How does a small helical protein hold on to a patch of β-strands? This site on the single-stranded DNA-binding protein of Bacteroides heparinolyticus mixes greasy side chains with exposed backbone and an acidic group, so a binder has to supply both nonpolar surface and well-placed polar partners.

The target sequence is: MLQFQIIGNLGSDAELKEGENKKSYISFSVAHTEHSGLNNAEKTIWVSVWWYGGTEKMLEYLKKGTKVFVSGRAKVTAYLDKDKAAQPGITVFAFVVELCGKKVGISDPEK

The 77-residue starting binder is: MSLLELVRRIYRRFRRRGVSARGVRRALRRLRRYPVSDIIRIHLRALERMANNPENEYFPTNVLALLQQLIQLAREQ

The predicted pose of the binder on its target:
């Protein structure tokens, strides 16, 4: 098993999706910019997250810009960008998604 | 008692009485007595990490969501 861990911010609101066999999952992208030695990336890396274990209640927290910790199994693929250059695609099948944050507006105004 | 029943009891207790780092650490001590799959073990490590940062404003939410996942995993095991 290839474990992958990332801390980053959602690029857009998470969505509930269904596969052809009717199994639901939460889908979102995470942008990571790191200046430490934990990963060798000092630039922004985008990762797609598929979270089958997530409940629908988590969607209200998984909004654009939300900071999360994601741990899961990674698959790395290759795709051709618009210039026909090969680029890595990273998809994480999440085991754990943890909301990161500090106390900022403990509940939203409309609750 | 089974792993599934233990996780369900922990989940219900935390929902009624709140989530604390101390409570999570006590729960972990009980849960580690079970033979568990690698996936469940990963979730237990995540739960411990959450207990090491209880100042996270989402700490209760994260713990409860993880426990719901553990219930599902324990049922499938």
């Amino acid at each position: 098993m290839l474990q992958f861990q990332i801390i980053g911010n959602l690029g857009s609101d998470a969505e509930l999706k269904e596969g052809e066999n009717k199994k639901s999952y939460i889908s979102f992208s995470v942008a990571h910019t790191e200046h430490s030695g934990l990963n060798n990336a000092e630039k922004t890396i985008w990762v797609s997250v598929w979270w089958y274990g997530g409940t629908e209640k988590m969607l209200e927290y998984l909004k654009k810009g939300t900071k999360v910790f994601v741990s899961g199994r990674a698959k790395v693929t290759a795709y051709l960008d618009k210039d026909k250059a090969a680029q890595p695609g990273i998809t994480v099948f999440a085991f754990v998604v943890e909301l990161c944050g500090k106390k900022v507006g403990i509940s939203d105004p409309e609750k | 008692m089974s792993l599934l029943e233990l996780v369900r009891r922990i989940y219900r207790r935390f929902r009624r009485r709140g989530v604390s780092a101390r409570g999570v650490r006590r729960a972990l001590r009980r849960l580690r007595r079970y033979p568990v799959s690698d996936i469940i073990r990963i979730h237990l490590r995540a739960l411990e990490r959450m207990a090491n940062n209880p100042e996270n404003e989402y700490f209760p939410t994260n713990v409860l969501a993880l426990l719901q996942q553990l219930i599902q995993l324990a049922r499938e095991q």

Every structure and outcome here is computed, and no affinity has been measured.

At the start, the binder's third helix lies on the target's Phe95, Val96 and Glu98. A loop follows target residues Leu99 to Lys103, and the fourth helix reaches the target's Trp51, Met58 and Tyr61. Each mutant is compared with the template, the best design so far.

## Position 68

Does predicted binding get better or worse with Q68I? Better. In the fourth helix, the binder's Gln68 only grazes the target's Thr55, whereas isoleucine packs against it. A branched hydrocarbon plausibly suits threonine's methyl group better than an amide does. This mutant becomes the template.

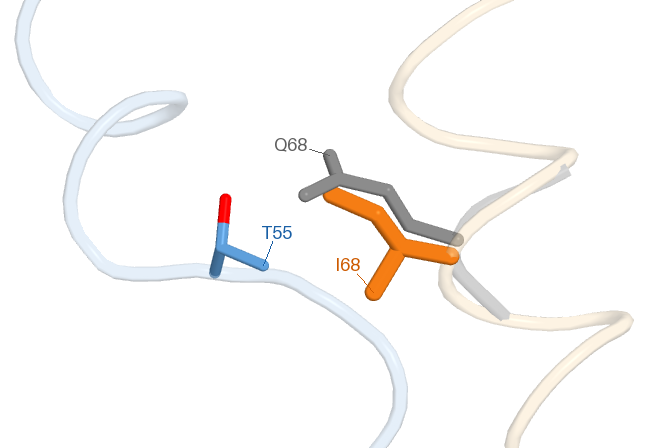
Q68I beside the target's Thr55, with the old side chain in gray, the new one in orange and target residues in blue. Only one of the repeated predictions is pictured each time, with dashes for its possible hydrogen bonds; the description keeps to bonds found in a majority of the models.

## Positions 43 and 62

Does H43Y/N62I do anything to binding? Yes, it is predicted to weaken it sharply. The binder's His43 hydrogen-bonds to the backbone of target Phe95, and its Asn62 does the same at target Leu99. The mutant has no reliable docked position. Tyrosine is larger than histidine and isoleucine has no polar side-chain group, so either could be responsible. Both changes are dropped.

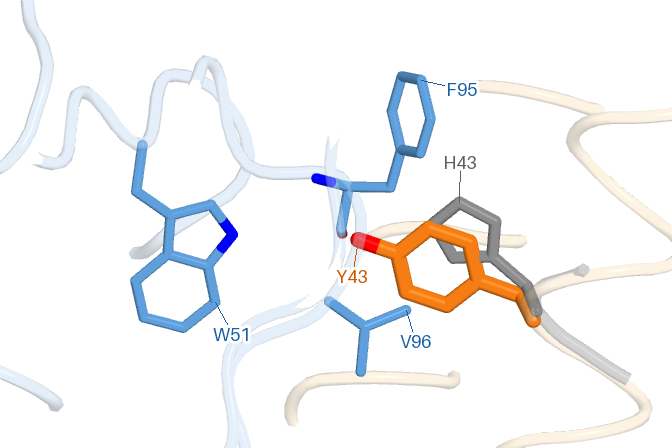
H43Y, laid onto the template's pose, near the target's Trp51, Phe95 and Val96.

## Position 57

What happens to binding with E57Y? It is expected to fall steeply. The binder's loop residue Glu57 rests on the target's Gly101 and hydrogen-bonds to the backbone of Lys102. The mutant docks differently, with Tyr57 against the target's Trp51. That aromatic contact apparently cannot make up for the original arrangement, so Glu57 stays.

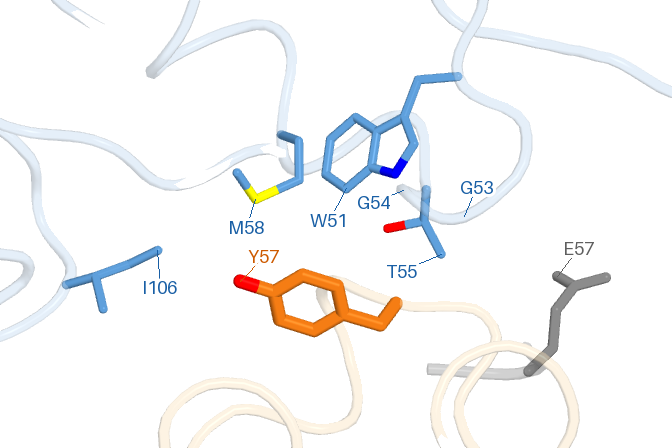
E57Y, with the old binder laid onto the new pose, near the target's Trp51, Thr55 and Met58.

## Position 53

Does N53D retain, exceed or fall short of the template's predicted binding? It falls far short, and no convincing complex emerges. The binder's Asn53 has no consistent contact with the target, so contacts don't explain this. The new charge might disturb the loop it sits in. The change is discarded.

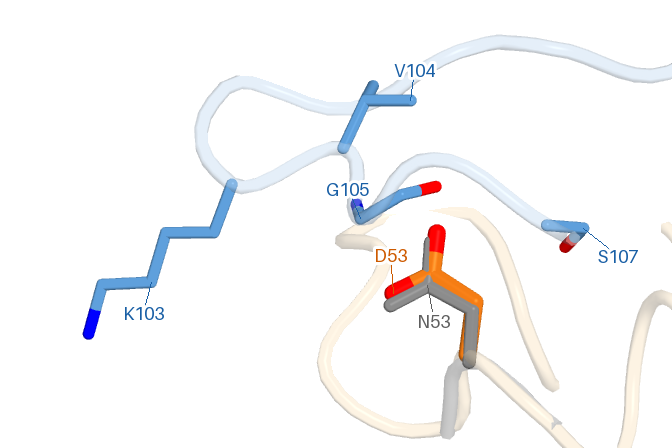
N53D, laid onto the template's pose, near the target's Lys103, Val104, Gly105 and Ser107.

## Position 58

Is modelled binding increased, decreased or unchanged by Y58H? Essentially unchanged. In the binder's loop, Tyr58 lies against the target's Tyr61, Leu99, Cys100 and Gly101, while the smaller histidine keeps only Leu99. The tyrosine's extra reach seems to add little, though the template keeps it.

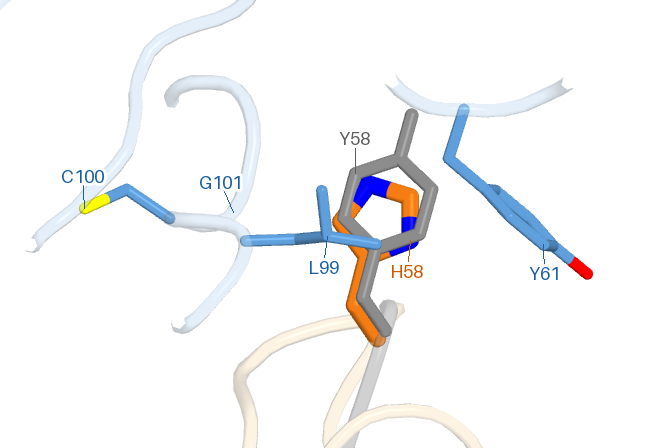
Y58H among the target's Tyr61, Leu99, Cys100 and Gly101.

## Position 43

Would H43Q be worth keeping? No, predicted binding declines badly. The binder's His43 packs against target Phe95 and Val96 as well as bonding to the Phe95 backbone, and with glutamine the docking becomes uncertain. Glutamine can hydrogen-bond too, so histidine's compact ring probably matters for how it combines packing with bond geometry.

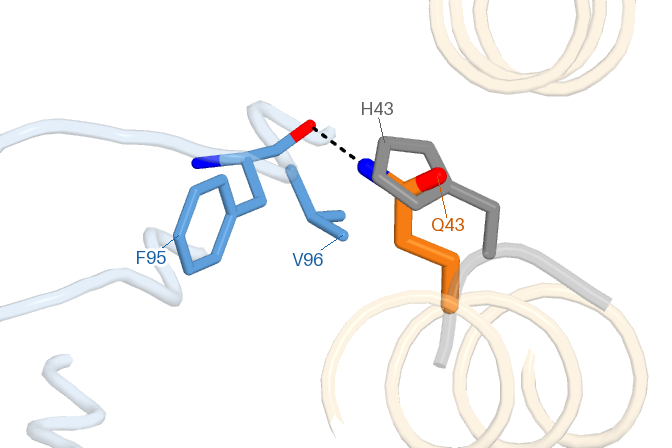
H43Q beside the target's Phe95 and Val96.

## Another look at position 57

Is binding expected to get better or worse with E57R? Much worse, so it is rejected. The binder's Glu57 contacts with target Gly101 and Lys102 give way to no dependable pose. A carboxylate accepts hydrogen bonds, whereas arginine donates them and brings positive charge to a lysine-rich target loop. Together with the tyrosine result, this suggests the spot needs a good acceptor.

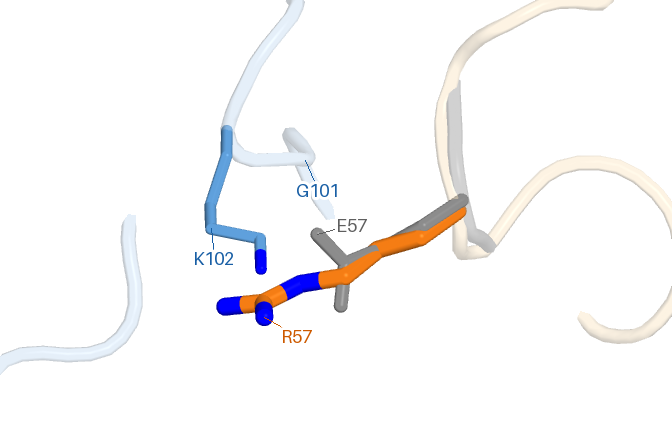
E57R, laid onto the template's pose, near the target's Gly101 and Lys102.

## Position 46

Does A46R affect binding at all? Yes, the model has it weakening greatly. The binder's Ala46 points its methyl group from the third helix onto the target's Val96, and the arginine mutant finds no settled fit. There is probably too little room for a long, charged side chain. Alanine stays.

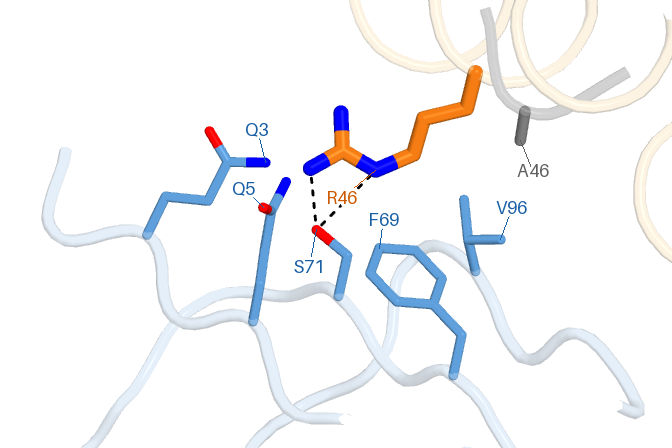
A46R near the target's Gln3, Gln5, Phe69, Ser71 and Val96.

## Position 69

What becomes of predicted binding with Q69R? It stays about level. The binder's Gln69, in the fourth helix, touches target Trp51 and Gly53 and hydrogen-bonds to the Phe95 backbone. Arginine keeps only the Gly53 contact, and the contacts don't reveal why that costs so little. The template retains glutamine.

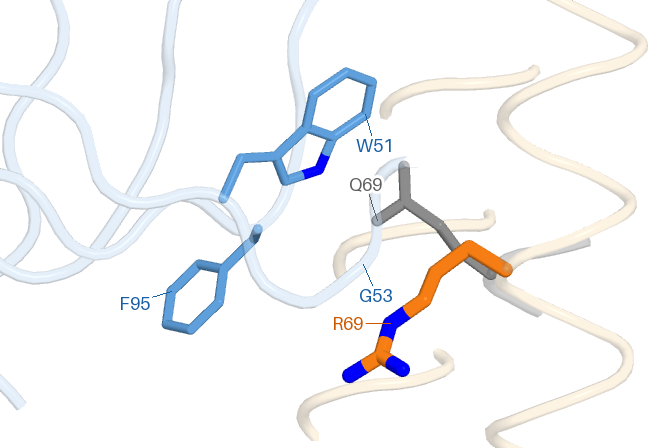
Q69R near the target's Trp51, Gly53 and Phe95.

## Position 61

Does T61L match, beat or trail the template? It beats it in predicted binding. The binder's Thr61 touches the target's Tyr61, and leucine extends that packing to the target's Met58. A longer nonpolar side chain likely suits this greasy helical patch, even though the binder's Asn56 loses a hydrogen bond to the backbone of target Gly101. T61L joins the template.

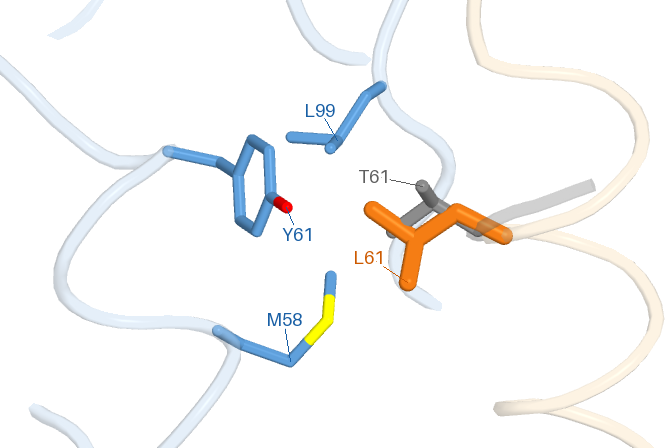
T61L beside the target's Met58, Tyr61 and Leu99.

## Positions 8 and 65

Does R8E/A65T raise computed binding, lower it or leave it alone? It raises it. Binder position 8, in the first helix, makes no lasting target contact with either side chain. In the fourth helix, Ala65 merely brushes target Met58, while threonine packs on both Met58 and Trp51. The binder's Leu61 also gains contact with target Lys57, though Gln69 loses a hydrogen bond to target Trp51.

Fuller packing is a plausible cause, but neither change is tested alone and the charge reversal could contribute. Both are carried forward.

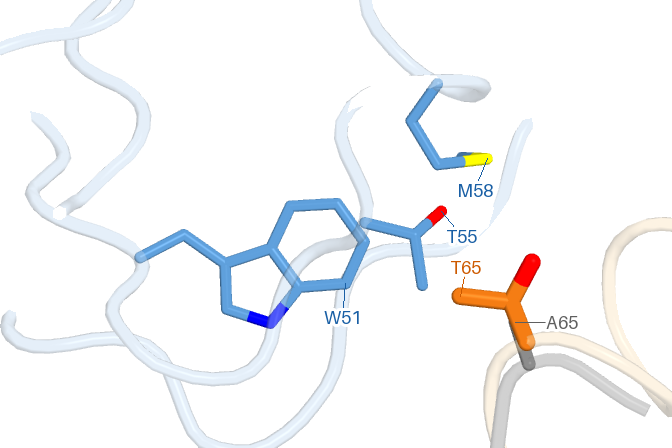
A65T near the target's Trp51, Thr55 and Met58.

## Position 62

Is N62A worth adopting? No, binding is predicted to drop heavily. The binder's Asn62 sits against target Glu98 and Leu99 and hydrogen-bonds to the Leu99 backbone. With alanine, the model cannot place the binder with confidence. The amide looks like an anchor, which also fits the earlier double mutant carrying isoleucine here.

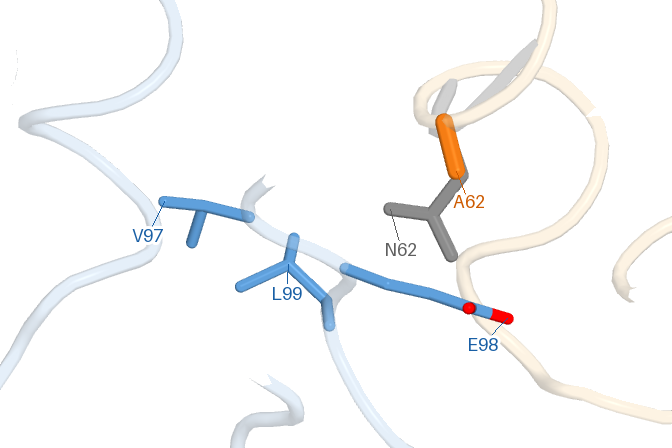
N62A, laid onto the template's pose, near the target's Val97, Glu98 and Leu99.

## Position 56

Does N56S make predicted binding better or worse? Far worse. In this template, the binder's loop residue Asn56 hydrogen-bonds to the backbone of target Leu99 and Gly101. Serine hardly reaches either, presumably because it is too short. The binder's Glu57 picks up a contact with target Lys103, which appears to be poor compensation. Asn56 stays.

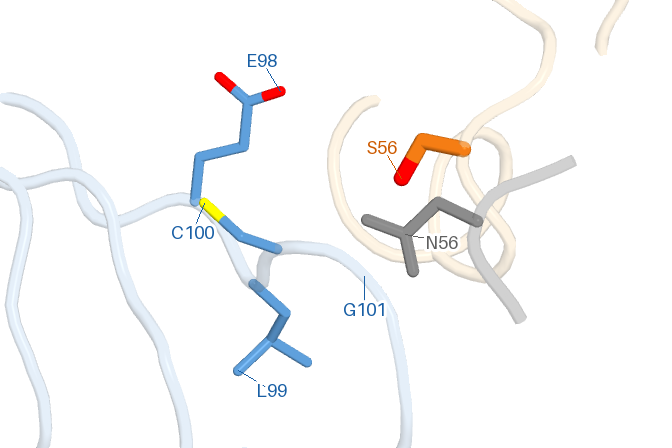
N56S beside the target's Glu98, Leu99, Cys100 and Gly101.

## Position 45

Does R45K do anything to modelled binding? Not really. Neither side chain at this third-helix position engages the target steadily, and the positive charge is preserved. The binder's His43 loses its contact with target Val96 at no evident cost. The template is unchanged.

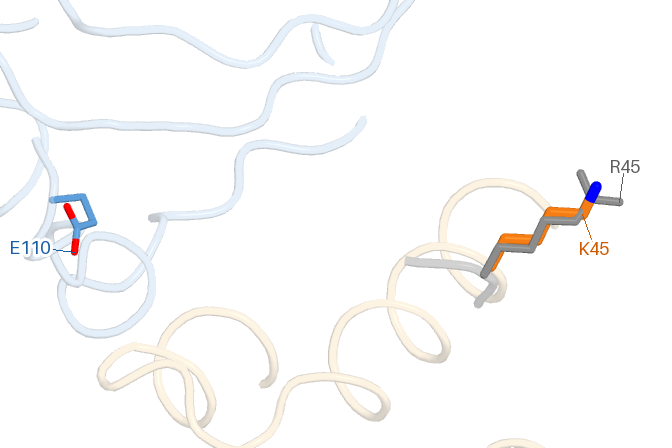
R45K with the target's Glu110.

## Another look at position 46

Where does binding go with A46L? A long way down, according to the prediction. Leucine keeps the binder's contact with target Val96 and adds Phe69, and the binder's Gln69 regains its hydrogen bond to Trp51. However, binder residues His43, Leu61 and Gln69 lose packing on target Val96, Lys57 and Trp51, respectively. The bulk may prop the proteins apart, as suspected for arginine. The change is dropped.

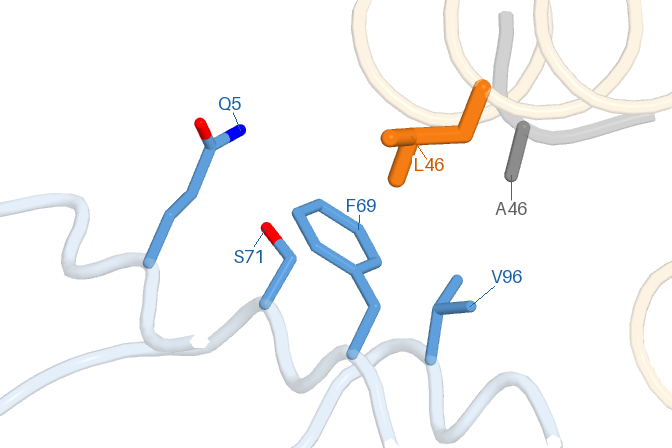
A46L among the target's Gln5, Phe69, Ser71 and Val96.

## Position 46 once more

Does A46G retain, exceed or fall short of the template's computed binding? It exceeds it. Glycine scarcely touches the target's Val96, which also loses its contacts with the binder's His43 and Leu66. In exchange, the binder's Ile42 reaches target Gln3 and its Gln69 hydrogen-bonds to Trp51.

The leucine mutant makes that bond too, so the bond alone is an unlikely explanation. Removing the methyl group may let the helix seat more comfortably, despite glycine's usual cost to helix stability. A46G is kept.

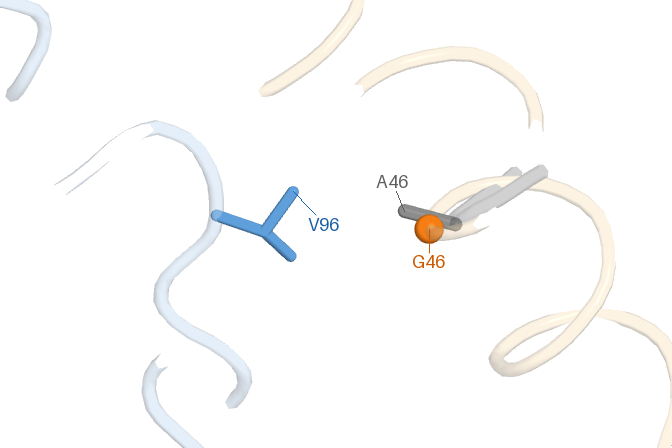
A46G beside the target's Val96.

## What the target wants

The best design carries R8E/A46G/T61L/A65T/Q68I. Its interface is modelled with confidence, and its predicted binding is far better than the starting binder's.

Its sequence is: MSLLELVERIYRRFRRRGVSARGVRRALRRLRRYPVSDIIRIHLRGLERMANNPENEYFPLNVLTLLIQLIQLAREQ

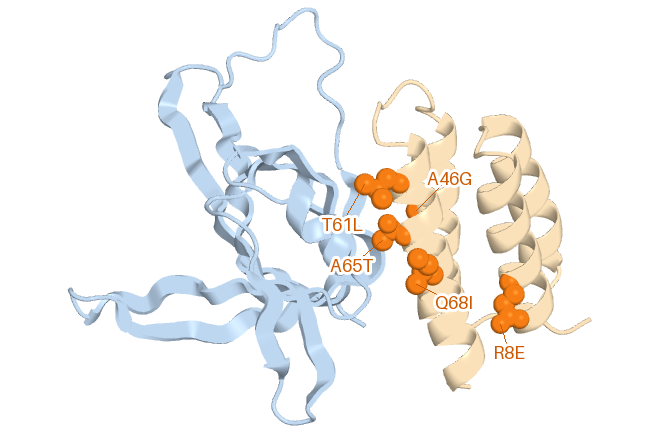
The whole final complex, with the target in pale blue, the binder in pale orange and side chains that differ from the start as orange spheres.

The predictions favor precise polar partners for the target's backbone: binder His43 for Phe95, Asn56 and Asn62 for Leu99, and Glu57 for Lys102. They also favor keeping the binder's Asn53, for reasons the contacts leave open. Binder Ile39 and Ile42 cover target Phe95, and Arg49 forms a salt bridge with target Glu98, though these positions go untested.

Along the binder's fourth helix, the predictions favor added nonpolar packing, with Leu61 on target Met58 and Tyr61 and Ile68 on target Thr55. Binder Thr65, on target Trp51 and Met58, may help too, but it is only tested alongside Glu8. Binder positions 45, 58 and 69 tolerate the substitutions tried.

Opposite the target's Val96, the predictions favor the least possible bulk, with glycine ahead of alanine at binder position 46. They argue against large side chains there, and against shortening or replacing the polar groups that hold the target's backbone around Phe95 and Leu99 to Lys102 through binder positions 43, 56, 57 and 62.